The target is a DUF2441 domain-containing protein from Enterobacteriaceae.

Target sequence: MTTYFRVDRINAYSEGDTITLTSPEDIPSDFIQVLNMLAPGGLSPHGLVYCTNPSALAADKSVAIDLSLELFRRSFFASKPSRYQSVFAWDNLEDAQAFREKLLPEFPNCVINEVSTASDNIHRGDMSILANNTTNLVYTDILRLYWSSSTFRDDPLWEYVLPLPVTVGRRVS

Starting minibinder: SIIDEMREFRRMLKEGEFDPDEAVLELLKLLRKFMQEDDMDDGDAAELFYIVQSIFIEIFKNK

This is the structural model for those sequences.
Amino acid sequence: MTTYFRVDRINAYSEGDTITLTSPEDIPSDFIQVLNMLAPGGLSPHGLVYCTNPSALAADKSVAIDLSLELFRRSFFASKPSRYQSVFAWDNLEDAQAFREKLLPEFPNCVINEVSTASDNIHRGDMSILANNTTNLVYTDILRLYWSSSTFRDDPLWEYVLPLPVTVGRRVS
Amino acid sequence: SIIDEMREFRRMLKEGEFDPDEAVLELLKLLRKFMQEDDMDDGDAAELFYIVQSIFIEIFKNK
Repeated sequence: MTTYFRVDRINAYSEGDTITLTSPEDIPSDFIQVLNMLAPGGLSPHGLVYCTNPSALAADKSVAIDLSLELFRRSFFASKPSRYQSVFAWDNLEDAQAFREKLLPEFPNCVINEVSTASDNIHRGDMSILANNTTNLVYTDILRLYWSSSTFRDDPLWEYVLPLPVTVGRRVS
Repeated sequence: SIIDEMREFRRMLKEGEFDPDEAVLELLKLLRKFMQEDDMDDGDAAELFYIVQSIFIEIFKNK
């Protein structure tokens, strides 16, 4: 097992917990078809937020970024883990702490836990290139760079996409 | 509006006017355009969400 550092925005997990895929309940039949296509084994907490709330697009345009990433992954990088079935983490505490500091104003209860995975299908993507941006690159080039573990930046922000299940370890911040 | 453009794309897609790879690229273009526009109200956002899901189903239903 490899250990990573995950920023838990709402302090939802404790040491010893396992984060697992879940299926939402009481879903309309036409929406079930979408879920069966996106996430046949269930959704991560991220996937639940982004896929089951019709108003999410109004609240956060990052929902469209995540869907764009999934469309591109499904078409051109199908062996990579889906963000809708994964959690996100850092390979070092310093990066996790920097990320947590940016989130504290909005998420004052966010903490950092060690997390571990038995999976060897981990993706590393530069999240700094995903923002609605000022670059001259065609957007599909940005999506390709993310799924290729590549970047055009000198100072990438490497996030690790960890497919579930993931074990939550000790709190470290 | 981006909603009108998505509805027209959905119509064209259901009429077979795109192969699957072309359809993915078109949806990605429209999602990018959405990300660059001003905020929309919750009702419009919910409608857009359902239109995009319908497009997603149409693109991938035979894959």

Every structure and effect on binding here is a computed estimate, presumably reasonable but never measured.

We begin with phenylalanine in place of the binder's Gln53, which rests against the target's Phe31 and Val34. Predicted affinity rises, and this becomes the best design so far. The ring keeps both contacts and reaches the target's Leu67, probably suiting these greasy surroundings better than a polar amide.

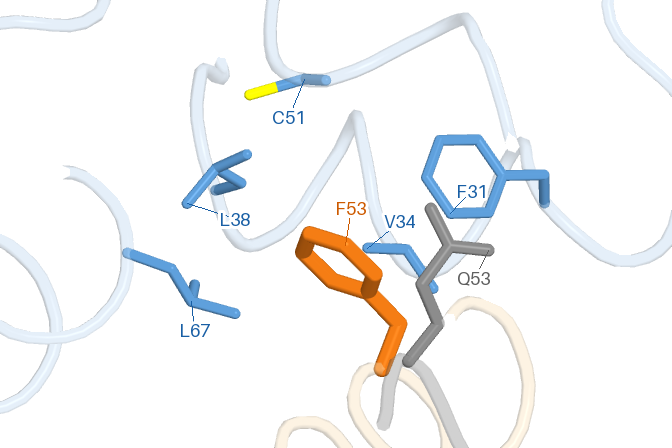
Phenylalanine in place of Gln53 near the target's Phe31, Val34 and Leu67, with the old side chain gray, the new one orange and target residues blue. Throughout, dashed lines are the polar contacts of just the one model drawn; the text goes by what most predictions agree on, which may be fewer bonds.

Next come aspartate in place of Val24, alanine for Leu25, arginine for Leu27 and histidine for Lys63. The first three lie against the target's Leu71, Ser75 and Phe76, while the lysine grazes its Arg74 and Ser75. Predicted affinity falls steeply. No reliable bound arrangement emerges, perhaps because two charges now face a largely hydrophobic patch.

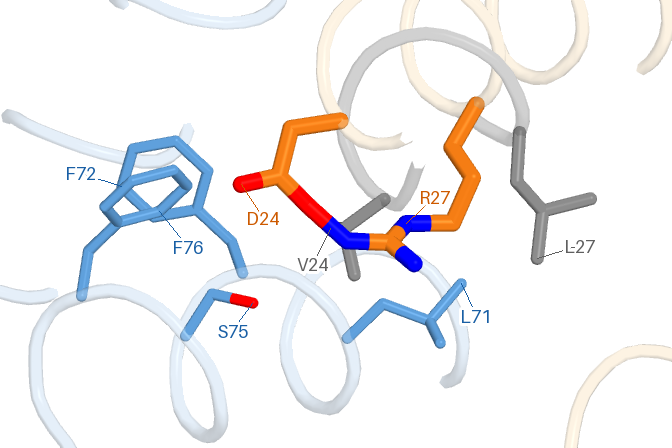
Arginine for Leu27 and aspartate for Val24, overlaid on the earlier pose, near the target's Leu71, Phe72, Ser75 and Phe76.

Now we have phenylalanine in place of both Leu27 and Glu37, and tyrosine for both Arg32 and Phe49. On the target, these touch Leu71, Lys61, Thr134 and Tyr139, and the patch around Phe31 and Pro54, respectively. The design comes out behind in the prediction. Tyr49 adds a hydrogen bond to the target's Cys51 backbone, but those from positions 32 and 37 disappear, which may outweigh the gain.

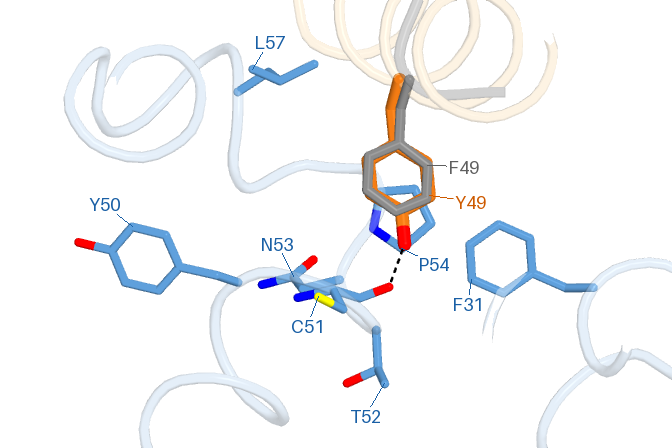
Tyrosine in place of Phe49 among the target's Phe31, Cys51, Asn53, Pro54 and Leu57.

Consider histidine alone in place of Phe49, whose ring meets the target's Phe31, Cys51, Asn53, Pro54 and Leu57. This is predicted to weaken binding. Histidine hydrogen-bonds to the Cys51 backbone but packs only against Cys51 and Pro54, so the smaller, more polar ring seems to cover this patch less well.

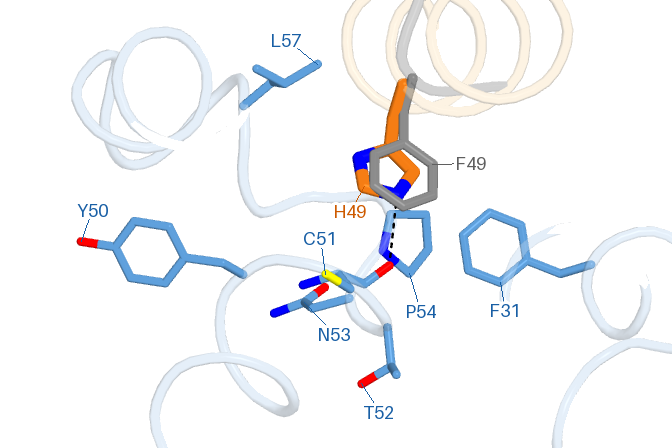
Histidine in place of Phe49 beside the target's Phe31, Cys51, Pro54 and Leu57.

What about lysine in place of Met35, which nestles against the target's Ala64, Ile65 and Tyr139? Predicted affinity falls sharply. The lysine leaves those partners and only brushes the target's Lys61 and residues 130 to 132. Both side chains are long and flexible, but a charged tip is presumably costly to bury here.

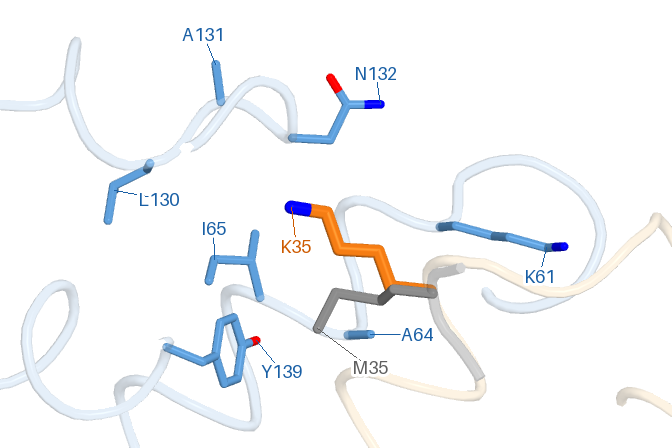
Lysine in place of Met35 near the target's Lys61, Ala64, Ile65 and Tyr139.

Another design has glutamate in place of Asp21, leucine for Phe34 and methionine for Gln36. The aspartate bonds to the target's Ser75 and touches its Phe76, the ring covers its Leu57 and Ala64, and the glutamine skims its Asn136. The combination is predicted to weaken binding. The bond to Ser75 and the contact with Ala64 go, and Met36 finds no lasting partner, though we cannot tell which matters.

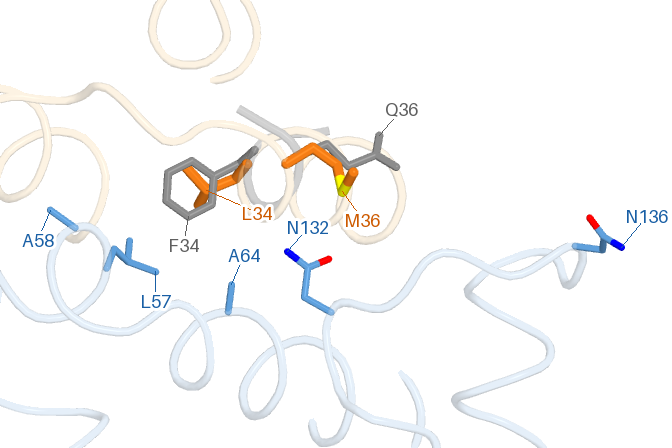
Leucine for Phe34 and methionine for Gln36 near the target's Leu57, Ala64 and Asn136.

We turn to asparagine in place of Asp38 and leucine for both Ala46 and Phe60. The aspartate has no regular partner, the alanine grazes the target's Pro54, and the ring leans on its Arg74. This design comes out far behind in the prediction. Leu46 settles against Pro54 and Asn38 brushes the target's Lys61, but Leu60 hardly reaches Arg74. Losing an aromatic face against arginine is a plausible cause.

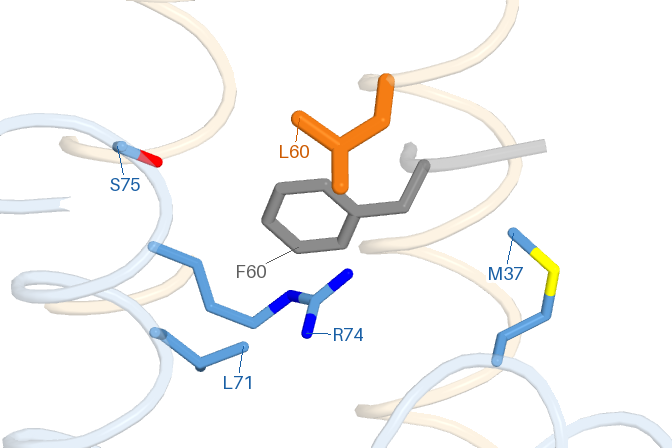
Leucine in place of Phe60 near the target's Met37, Leu71 and Arg74.

Then we try leucine in place of both Arg32 and Gln36, with threonine for Ile57. The arginine bonds to the target's Thr134 backbone and touches its Tyr139, the glutamine skims its Asn136, and the isoleucine meets its Gln33, Val34 and Met37. Predicted affinity holds about level, so the substitutions are not kept. The leucines spread over the target's residues 133 to 136, possibly offsetting the lost hydrogen bond and the lost contact with Gln33.

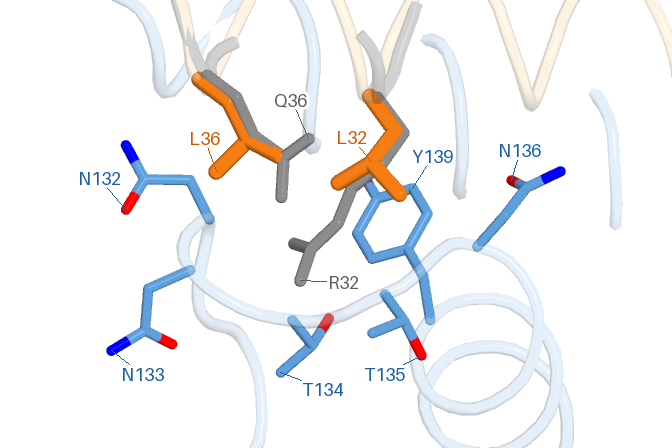
Leucines in place of Arg32 and Gln36 beside the target's Asn133, Thr134, Asn136 and Tyr139.

Here is phenylalanine in place of Leu27, lysine for Leu48 and valine for Phe60, residues that touch the target's Leu71, Leu57 and Arg74, respectively. The set is predicted to weaken binding greatly. Phe27 keeps its partner, and Val60 meets the target's Leu38 and Arg74, but Lys48 barely reaches Leu57. Both the charge at 48 and the missing ring at 60 are suspects.

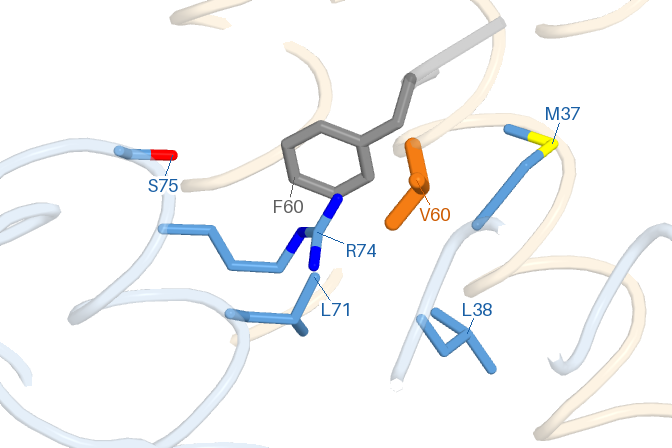
Valine in place of Phe60 near the target's Leu38, Leu71 and Arg74.

Now take glutamate in place of Pro20, histidine for Phe49 and tyrosine for Ile57. Proline has no regular partner, phenylalanine covers the target's patch around Phe31 and Pro54, and isoleucine meets its Gln33, Val34 and Met37. The design comes out ahead in the prediction, and all three substitutions carry forward. Tyr57 keeps the packing and adds a hydrogen bond to Gln33, Glu20 brushes the target's Ser75, and His49 again bonds to its Cys51 backbone. Since histidine alone hurt, the gain probably comes from its companions or from the combination.

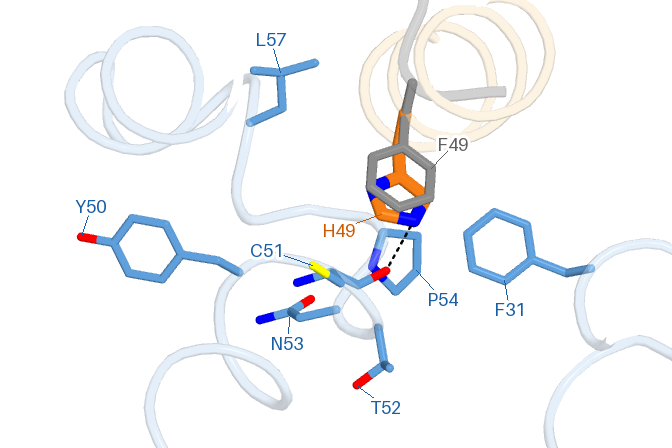
Histidine in place of Phe49 near the target's Phe31, Cys51 and Pro54.

On that background we put threonine in place of Val24, alanine for Leu27, isoleucine for Leu28 and glutamate for Ala46. On the target, Val24 grazes Leu71 and Ser75, both leucines touch Leu71, Leu28 also meets Ser68 and Leu143, and Ala46 skims Pro54. Predicted affinity rises, making this the best design so far. Thr24 hydrogen-bonds to Ser75, as Glu20 now does, and Ile28 additionally reaches the target's Phe72 and Tyr139. Glu46 rests on Pro54, while Ala27 largely releases Leu71. A closer fit along this target helix may explain the gain, though no substitution is tested alone.

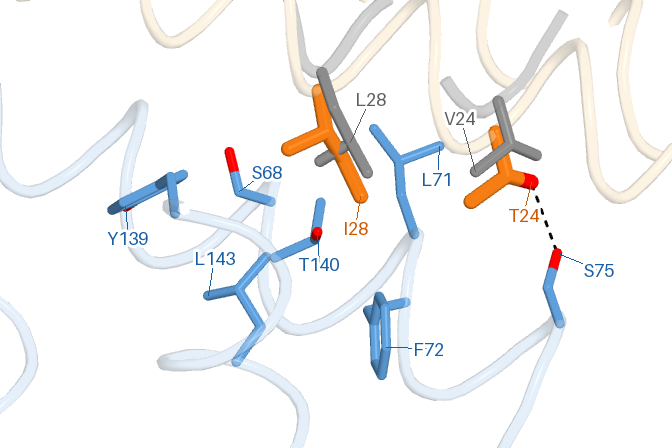
Isoleucine for Leu28 and threonine for Val24 against the target's Ser68, Leu71, Phe72, Ser75 and Tyr139.

Next we have serine in place of Ile28, glutamine for Asp38 and aspartate for His49. The isoleucine fills the target's pocket around Leu71, Phe72 and Tyr139, the aspartate skims its Lys61, and the histidine touches its Pro54. Predicted affinity falls a long way. Asp49 bonds to the backbone of the target's Ala56 and Leu57, and Gln38 changes little, but Ser28 scarcely touches the pocket. Emptying that hydrophobic space likely costs more than the new bonds repay.

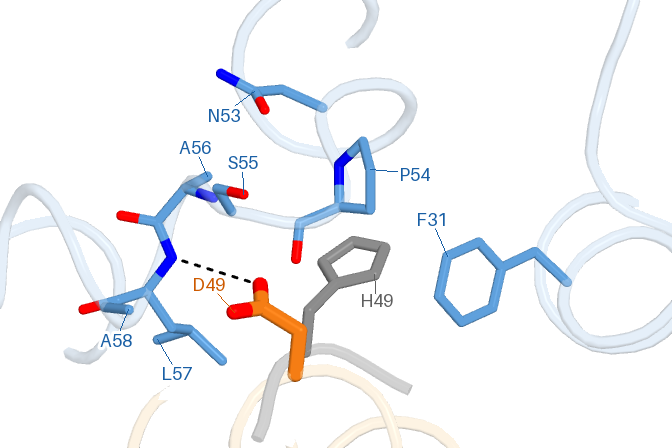
Aspartate in place of His49 beside the target's Pro54, Ser55, Ala56 and Leu57.

Suppose we use alanine in place of Ile28, aspartate for Leu48 and tyrosine for Phe60. These occupy that same pocket, the target's Leu57 and Ala58, and its Met37, Leu71 and Arg74, respectively. The design comes out behind in the prediction. Tyr60 preserves the packing and bonds to the target's Ser75 and Leu71 backbone. Ala28 and Asp48 barely touch their partners, so lost hydrophobic contact is again the likely reason.

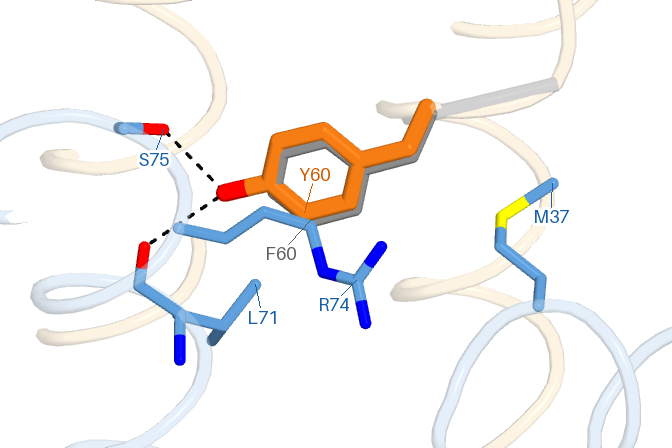
Tyrosine in place of Phe60 among the target's Met37, Leu71, Arg74 and Ser75.

Now comes alanine in place of Val52, which touches the target's Leu57 and Leu67. Predicted affinity is essentially unchanged, and valine stays. Alanine only grazes the two leucines, suggesting that this contact contributes little.

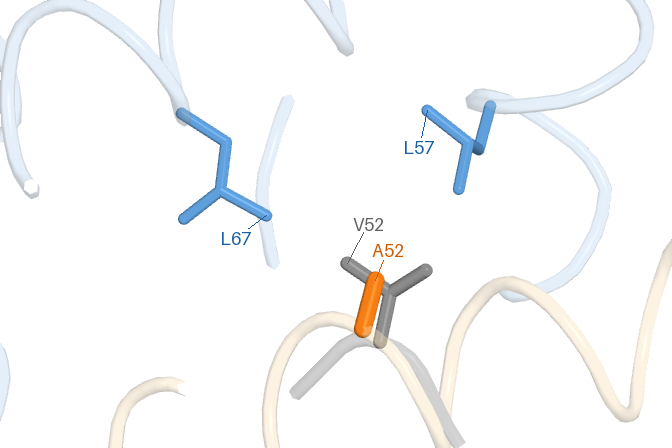
Alanine in place of Val52 near the target's Leu57 and Leu67.

We move to leucine in place of Phe34, isoleucine for Ala45 and methionine for Phe56. On the target, Phe34 covers Leu57 and Ala64, Ala45 skims Pro54 and Ala58, and Phe56 meets Met37, Leu38, Leu71 and Arg74. The prediction comes out about even, and nothing is adopted. Leu34 retains Leu57, Ile45 settles on Ala58, and Met56 keeps Leu38 and Leu71. Staying hydrophobic may be enough, although gains and losses could be cancelling.

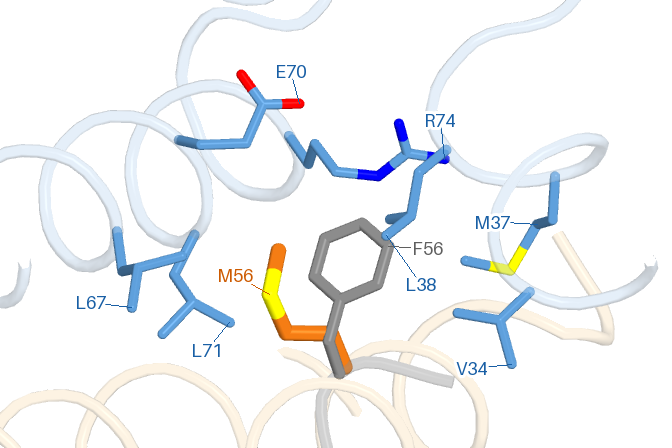
Methionine in place of Phe56 near the target's Met37, Leu38, Leu71 and Arg74.

Take leucine in place of Phe34 by itself, where the ring covers the target's Leu57 and Ala64. Predicted binding is much the same, and phenylalanine remains. Leucine holds only Leu57, so the ring appears dispensable in this background.

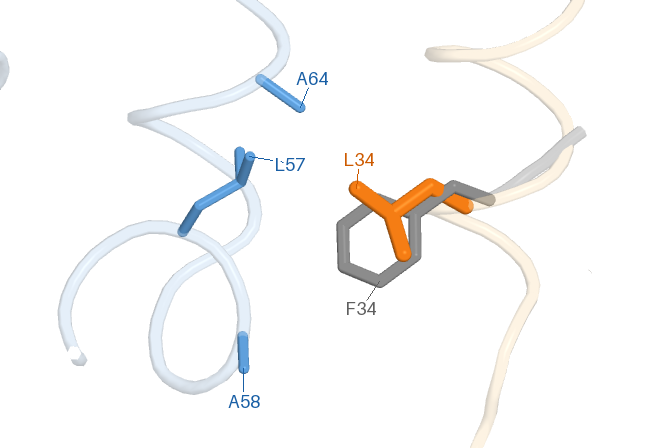
Leucine in place of Phe34 near the target's Leu57, Ala58 and Ala64.

Consider arginine in place of Ile28, valine for Phe34, methionine for Phe53 and asparagine for Lys61. The isoleucine fills its pocket, Phe34 covers the target's Leu57 and Ala64, Phe53 sits among its Phe31, Val34, Leu38, Cys51 and Leu67, and the lysine grazes its Met37. Together these are predicted to weaken binding severely. No dependable complex emerges, but a bulky charge in the pocket and the loss of the ring at 53 are plausible causes.

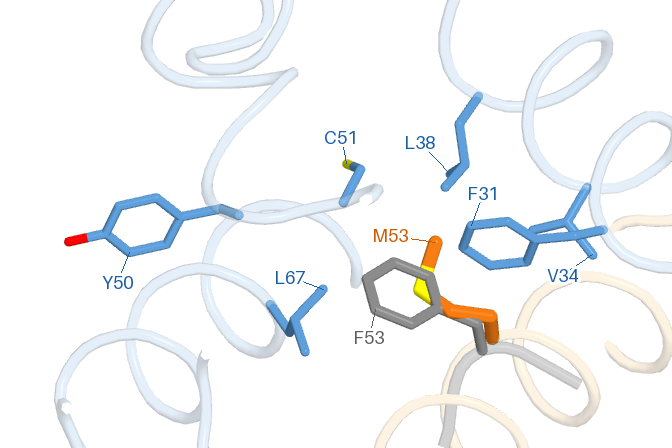
Methionine in place of Phe53 with the target's Phe31, Val34, Leu38, Cys51 and Leu67.

The best design overall therefore carries Glu20, Thr24, Ala27, Ile28, Glu46, His49, Phe53 and Tyr57. It has a confidently modelled interface and comes out far ahead of the start in the prediction.

Final sequence: SIIDEMREFRRMLKEGEFDEDEATLEAIKLLRKFMQEDDMDDGDAEELHYIVFSIFYEIFKNK

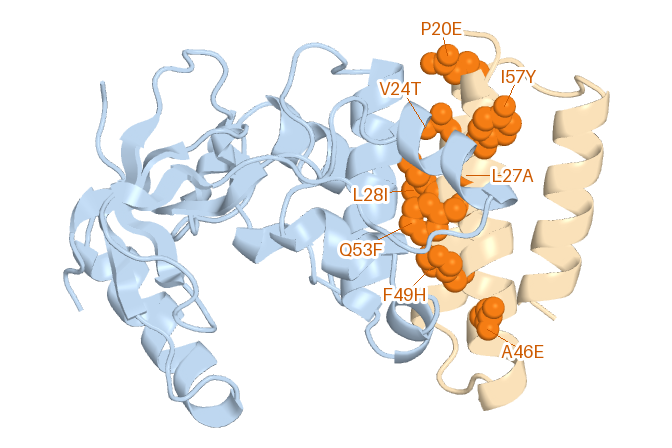
The final complex, with the target pale blue, the binder pale orange and side chains that differ from the start as orange spheres.

So what does this target want? The predictions favor two binder helices presenting a broad hydrophobic face. The clearest evidence, from single substitutions, supports phenylalanine at 53, against the target's Phe31, Val34 and Leu67, and methionine rather than lysine at 35, against its Ala64, Ile65 and Tyr139. Combined substitutions suggest a branched hydrophobic residue at 28, leucine at 48 and an aromatic ring at 60, beside the target's Arg74.

Around that face, the predictions favor hydrogen-bonding partners such as Glu20 and Thr24 by the target's Ser75, and perhaps Tyr57 by its Gln33. Positions 34 and 52 tolerate smaller hydrophobic side chains, while histidine at 49 appears to need the right company. They disfavor charges at 28, 35 and 48, small residues at 28, and trading hydrophobic packing for extra hydrogen bonds.